# Mutating a minibinder against an Lrp/AsnC family regulator

The target was an Lrp/AsnC family transcriptional regulator from Actinomycetes.

Target sequence: MTRQSDSETPDSDPRHPAALDELDLRILAVLRDHGRISVPQLADAVHVSRATAYVRLRRLHELDVVRGFAAVVNPMRAGTPVGALVLVKSAQPGHRRWTRWKEQLEAIDAVEYAAMVAGDTDVLVLLRVKDHEELRRVLLEQIQDIDFVGSTQTLMILDELVNRPYVVPS

Starting binder: GKERIEVDFPPDQDTKDVWDQYRAAAQKFLEENKGDEDATLDFTIHFPNGKTHTFSLRGLPAN

Here is the predicted structure of the unmutated complex.
């Protein structure tokens, strides 16, 4: 049995590519809180047919909006209780240094998140490690050896809010 | 208070030596500044290639 209320999405505006509609946002909100929800349950939660829910989920994947599903864990209880924010300043200028910066940081398992930022810092890195020995190796032997890394400042995380895996616009 | 410590990393030494110096300084700083959340420590390691690494701490609450 198939229910459908809206089986198509509008074409993207060239000035606003990949725009998400209200149904897409409701789907993302449900998935944020119920990542293991079945397609029938999702369809019920957002008031569409199962066929429509399936088509929307596939489209969200194809548009690189939904990249996958993973457990959300508490790092304090999952074996990586030591957290640090690393503020990185570049060793030297040049556009070529940035073409590989994500790849170089991605190679380090302890790096959970990184962002190139505006201001006196060039890259912000979030590390999760199991203990101080691992922190030493990651900071002083792995991150320090990356060619774009010049000076670093490591801020130990004393407490943190891990609120939601992502924010859904209202 | 604001405390700054700077050490040089000799070219023939293990990172563990400078790490142990940092840990000792950090422990002493946290013990001496418990309850003073405005106190800060910057511990900077200078590497032979000109790179630096700084660990920044602040005092913890009393409880």
């Amino acid at each position: 049995m198939t229910r459908q209320s809206d089986s198509e999405t509008p074409d993207s505006d060239p000035r606003h590519p990949a725009a998400l509609d209200e149904l897409d946002l409701r789907i993302l909100a449900v998935l944020r809180d119920h990542g293991r929800i079945s397609v029938p349950q999702l369809a019920d939660a957002v008031h569409v047919s199962r066929a429509t829910a399936y088509v929307r989920l596939r489209r969200l994947h194809e548009l690189d909006v939904v990249r996958g599903f993973a457990a959300v864990v508490n790092p304090m209880r999952a074996g990586t209780p030591v957290g640090a924010l690393v503020l990185v300043k570049s060793a030297q200028p040049g556009h070529r240094r940035w073409t590989r910066w994500k790849e170089q940081l991605e190679a380090i398992d302890a790096v959970e998140y990184a962002a190139m930022v505006a201001g006196d810092t060039d890259v912000l890195v979030l590390l999760r490690v199991k203990d101080h020995e691992e922190l030493r190796r990651v900071l002083l032997e792995q991150i320090q050896d990356i060619d774009f890394v010049g000076s670093t400042q490591t801020l130990m995380i004393l407490d943190e809010l891990v609120n939601r895996p992502y924010v859904v616009p209202s | 208070g604001k405390e700054r410590i700077e050490v040089d990393f000799p070219p023939d030494q293990d990172t563990k030596d400078v790490w142990d110096q940092y840990r000792a300084a950090a422990q002493k700083f946290l013990e001496e500044n418990k309850g003073d959340e405005d106190a800060t420590l910057d511990f900077t390691i200078h590497f032979p290639n000109g790179k630096t690494h700084t660990f920044s701490l602040r005092g913890l609450p009393a409880n």

Every structure and every effect on binding described here was computed, not measured.

## The paired strands and their surroundings

Trial 1 introduced D42S/F47Y/T54I/R58L into the binder (residues numbered above 63 are the target's). D42 had grazed Q153, F47 lay against Q144, and R58 had no stable partner. T54, in the binder's third strand, paired its backbone with T152 and T154 and leaned on Q153. The variant scored below the starting design. It could not be placed reliably on the target, and no single mutation could be blamed.

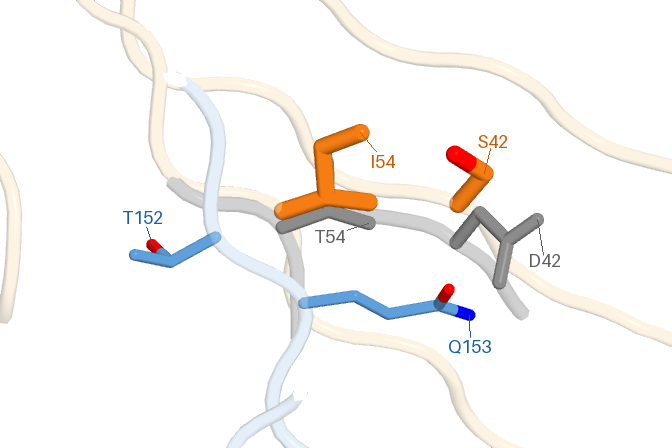
T54I and D42S near target T152 and Q153, with old side chains in gray, new ones in orange and target residues in blue. In every panel, a dashed line is a polar contact in that particular model; only those that persist from model to model count as bonds in the text.

Trial 2 made K51Y/T54Q/F55Y/S56A along that strand. K51 had hydrogen-bonded to the backbone of Q144, I146 and V149, T54 touched Q153, F55 rested on L139 and T154, and S56 hydrogen-bonded to Q153. The calculation disfavored the set, leaving its binding mode uncertain. Tyrosine cannot reproduce lysine's bonding to several carbonyls, and alanine lacks serine's hydroxyl, so either loss may have contributed.

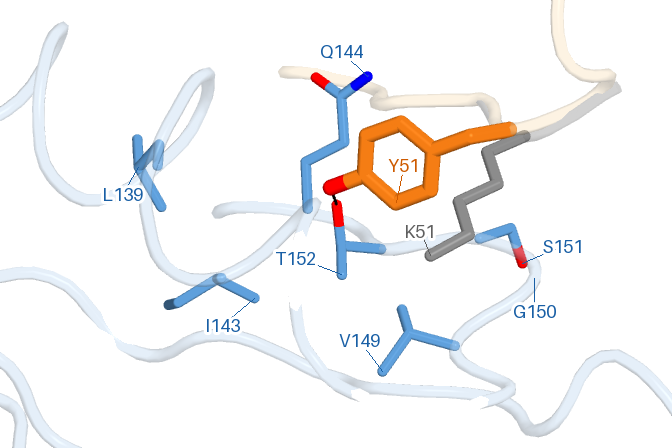
K51Y among target residues including Q144, V149 and G150.

Trial 3 combined D8N/F47M/T54I/L60P. D8 had no regular contact, while F47, T54 and L60 touched Q144, Q153 and L158, respectively. Predicted affinity was essentially unchanged, and the starting sequence remained the working design. M47 and I54 kept those partners, but P60 hardly reached L158. Elsewhere, H53 gained a hydrogen bond to Q144 and D14 lost its salt bridge to R136, so gains and losses may have cancelled.

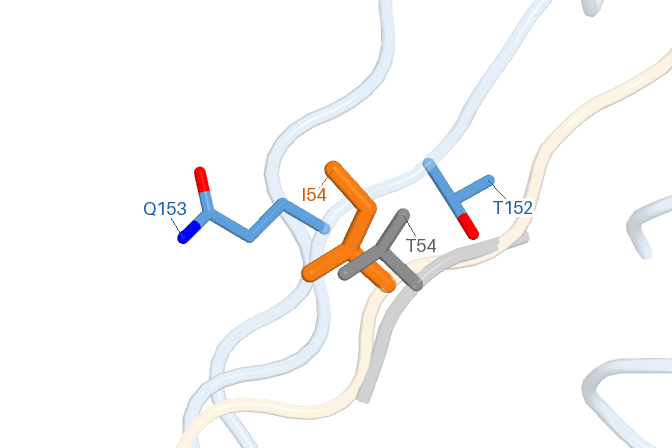
T54I beside target T152 and Q153.

Trial 4 tested T52I alone, at a residue whose backbone paired with G150 and T152. It scored level with the working design and was not kept. Isoleucine preserved the pairing, added contact with S151 and gave up a further hydrogen bond to T152. Both side chains are β-branched and suit a strand, which probably made them interchangeable.

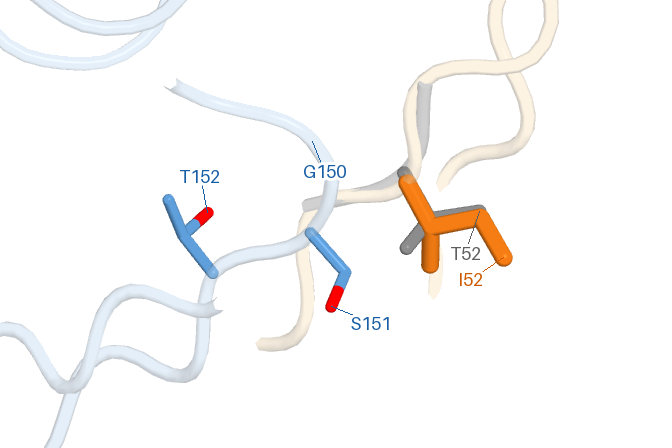
T52I alongside target G150, S151 and T152.

In trial 5, V18M/L57K changed a helix residue that brushed L140 and a strand residue that lay against M156. The pair was expected to reduce affinity sharply. No dependable complex emerged. Putting a charge against the nonpolar M156 was a plausible cause, although V18M was not tested separately.

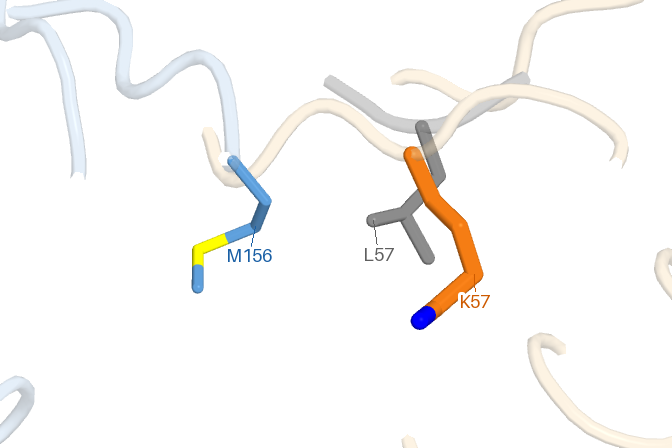
L57K next to target M156.

## Around target Q144 and L139

Trial 6 isolated F47M, in the binder's second strand, where the ring had rested on Q144. The calculation favored it, and it became the working design. Methionine still touched Q144, while N49 and H53 both gained hydrogen bonds to that residue and W19 gained one to the backbone of H132. Some contacts disappeared, including H53 with L139. A slimmer, flexible side chain may have let its neighbors settle around Q144.

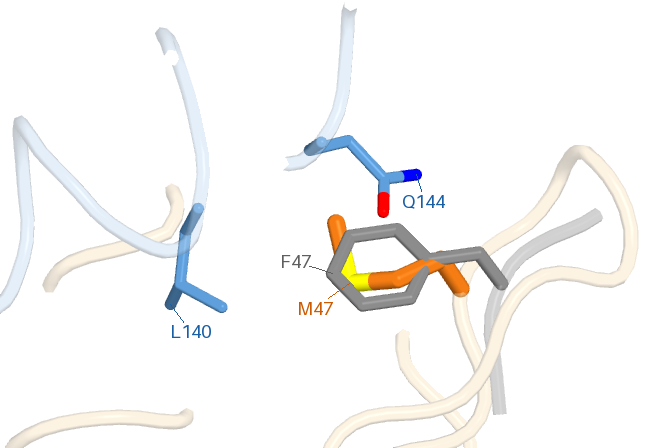
F47M near target L140 and Q144.

Trial 7 brought V18F/D42E/K51L/F55K. V18 and D42 had only skimmed L140 and Q153, whereas K51 bonded to the target backbone from Q144 to V149 and F55 covered L139 and T154. This variant scored far below the working design, with no trustworthy binding mode. It removed the amine from a group of carbonyls and put a charge beside a leucine, both likely to be costly.

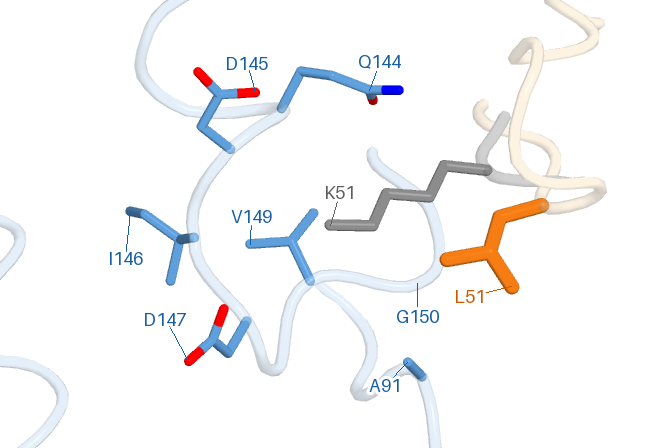
K51L superimposed on the working design's pose, near target Q144, I146 and V149.

Trial 8 made N49D/T52I/T54I/F55L. N49 had hydrogen-bonded to Q144 from a loop, T52 and T54 paired with the target strand, and F55 contacted L139 and T154. The combination was expected to enhance affinity greatly, and all four mutations were carried forward. Each new residue kept its predecessor's partners, and W19 additionally reached L140. Leucine may have fitted more snugly than phenylalanine, and the isoleucines may have steadied the strand. Credit could not be assigned, though T52I alone had earlier been neutral.

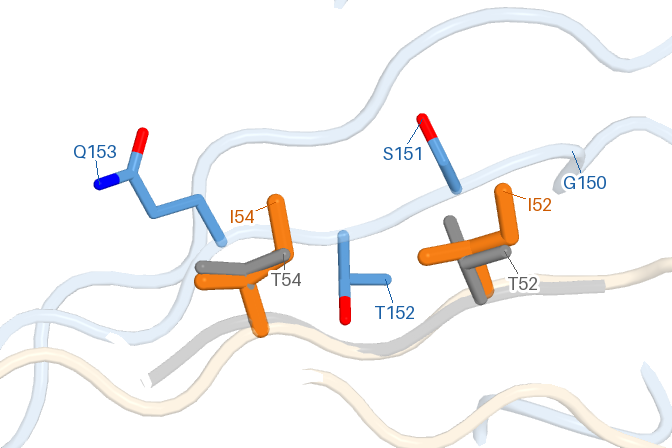
T54I and T52I along target G150 to Q153.

Trial 9 tried K16E/I54L/L55I/R58L. K16 had leaned on R136, I54 on Q153, L55 on L139 and T154, and R58 now on L158. The result scored below the working design. Those contacts survived, but E16 sat near the like-charged E133, and L60 lost touch with L158. Repulsion could account for the decline, as could the altered branching at positions 54 and 55.

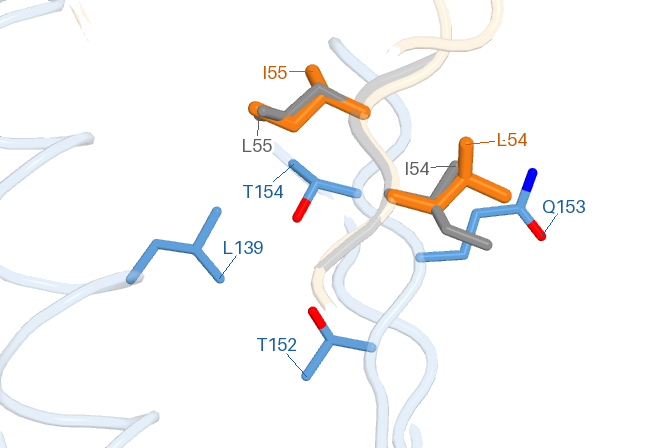
I54L and L55I near target L139, T152, Q153 and T154.

## The helix contacts and the far end of the strand

Trial 10 comprised D14E/R23G/K51V/L55A. D14 at this stage only grazed R136, R23 hydrogen-bonded to H132, K51 held the carbonyls around Q144, and L55 covered L139. The calculation strongly disfavored the variant and could not settle on a pose. Shortening three contacting side chains probably stripped away too much interface, and glycine may also have loosened the binder's helix.

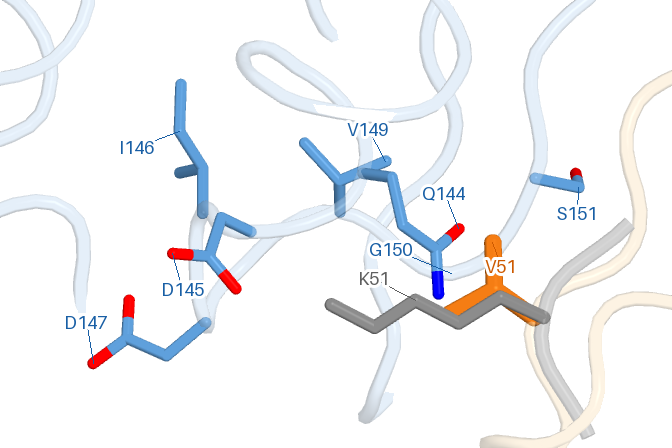
K51V superimposed on the working design's pose, near target Q144, I146 and V149.

Trial 11 changed only that helix arginine, through R23M. It had both lain against H132 and hydrogen-bonded to it. Expected affinity hardly moved, and arginine was retained. Methionine kept the packing without the hydrogen bond, suggesting that the bond added little.

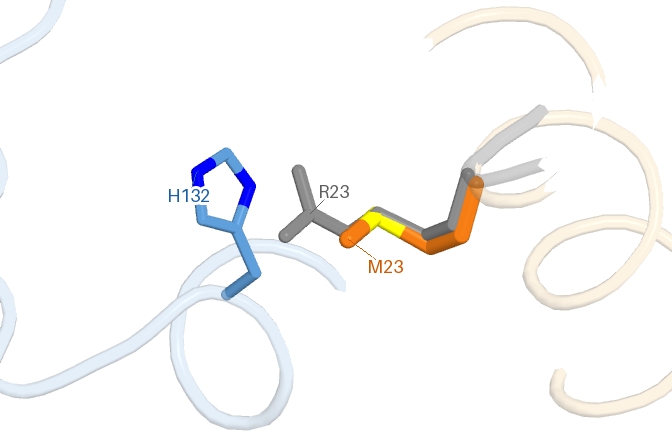
R23M beside target H132.

Trial 12 paired M47L/S56N. M47 had contacted Q144, while S56 hydrogen-bonded to Q153 and paired its backbone with T154. A large reduction in affinity was predicted, and the placement of the binder became unreliable. Branched leucine may have fitted poorly beside Q144, or asparagine, a weak strand former, may have disturbed the pairing.

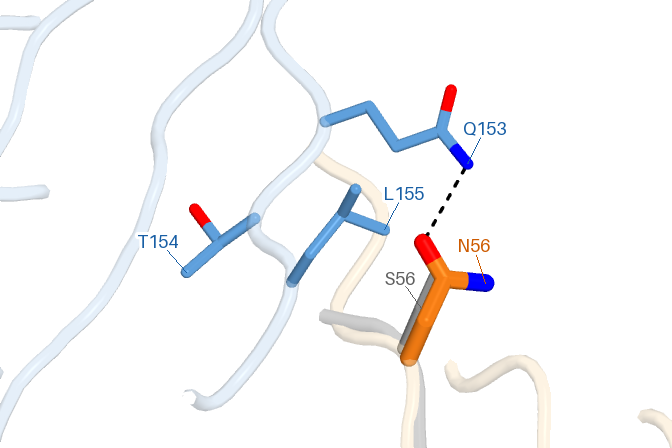
S56N near target Q153, T154 and L155.

Trial 13 introduced F9K/R58Q. F9, in a loop, had no lasting target contact, and R58 rested on L158. The variant scored above the working design and replaced it. K9 also stayed clear of the target, and Q58 only brushed L158. D14 regained its salt bridge to R136, though it also approached the like-charged E141. The mutated residues' own contacts did not explain the gain.

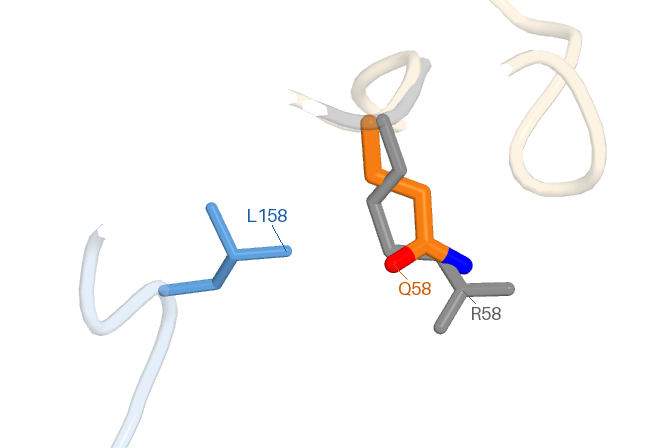
R58Q next to target L158.

## Between target L140 and V149

Trial 14 made M47F/H53R. M47 had touched Q144, and H53 lay against L140 and Q144 while hydrogen-bonding to Q144 and T152. The pair was heavily disfavored by the calculation. F47 reached L140 as well as Q144. R53 exchanged the T152 hydrogen bond for one to the backbone of G150, which K51 no longer packed against. Two bulkier residues may have crowded the site, consistent with the earlier preference for methionine at 47.

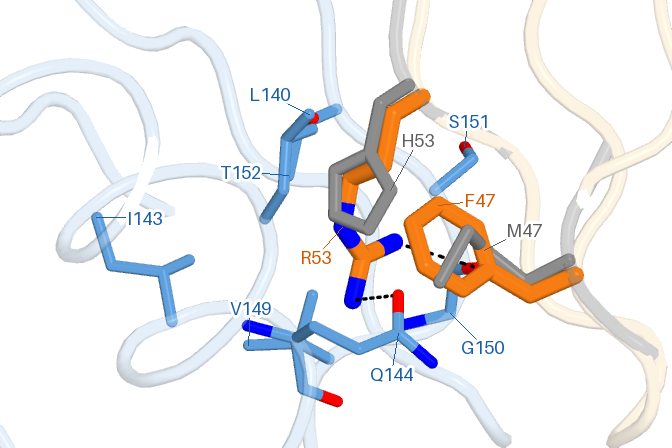
H53R and M47F among target residues including L140, Q144, G150 and T152.

Trial 15 combined D14E/M47F/D49K/K51R. D14 had formed the R136 salt bridge, M47 and D49 both engaged Q144, and K51 bonded to the backbone of Q144, I146 and V149. It scored far below the working design. E14 and K49 had no consistent partners, F47 again touched L140 and Q144, and R51 lost the I146 bond and lysine's packing. Even charge-preserving substitutions shed contacts, suggesting that length and shape mattered.

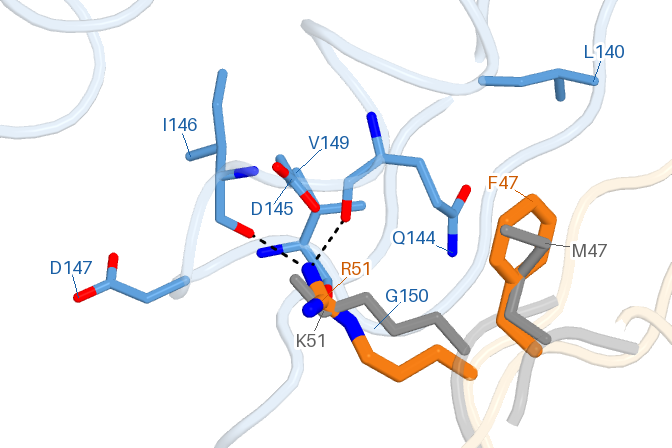
K51R and M47F near target L140, Q144, I146 and V149.

Trial 16 tested H53N alone, replacing the ring that lay on L140 and Q144 and hydrogen-bonded to Q144 and T152. The mutation was expected to reduce affinity and was not adopted. Asparagine kept both hydrogen bonds but stopped packing on Q144, and I45 lost contact with L140, although W19 reached L139. The ring therefore seemed to supply useful packing as well as polar atoms.

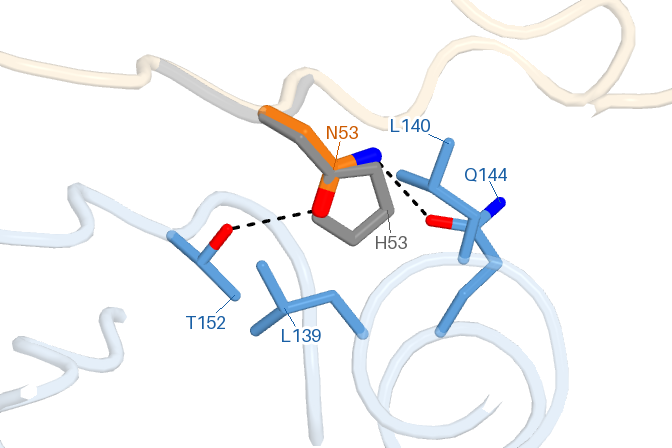
H53N among target L139, L140, Q144 and T152.

## What the target wants

The best design came from trial 13 and carried F9K/F47M/N49D/T52I/T54I/F55L/R58Q. It scored far above the start, with a confidently modelled interface.

Final binder: GKERIEVDKPPDQDTKDVWDQYRAAAQKFLEENKGDEDATLDFTIHMPDGKIHILSLQGLPAN

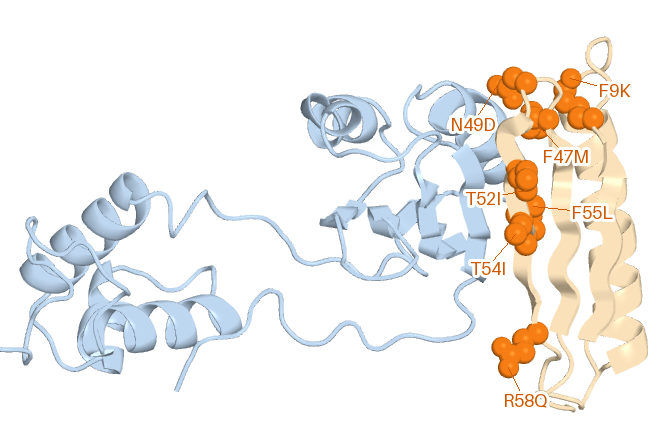
The final complex, with the target in pale blue, the binder in pale orange and side chains that differ from the start as orange spheres.

The predictions favored a binder strand, residues 52 to 56, paired with target G150 to T154. The best version had isoleucines at 52 and 54, a serine at 56 bonding to Q153, and leucines at 55 and 57 against L139 and M156. Around target Q144, single mutations supported methionine over phenylalanine at 47 and histidine over asparagine at 53, with D49 adding a hydrogen bond. Every variant lacking lysine at 51 scored lower, though each carried other mutations too.

On the binder's helix, W19 covered H132, L135, R136 and L140, and T15 bonded to R136 and E141, while the adjoining D14 paired with R136. Position 23 accepted either arginine or methionine against H132.

On the more tentative evidence of combined mutations, the predictions argued against charges at 55 or 57, an acidic residue at 16 near E133, and bulkier side chains crowding Q144.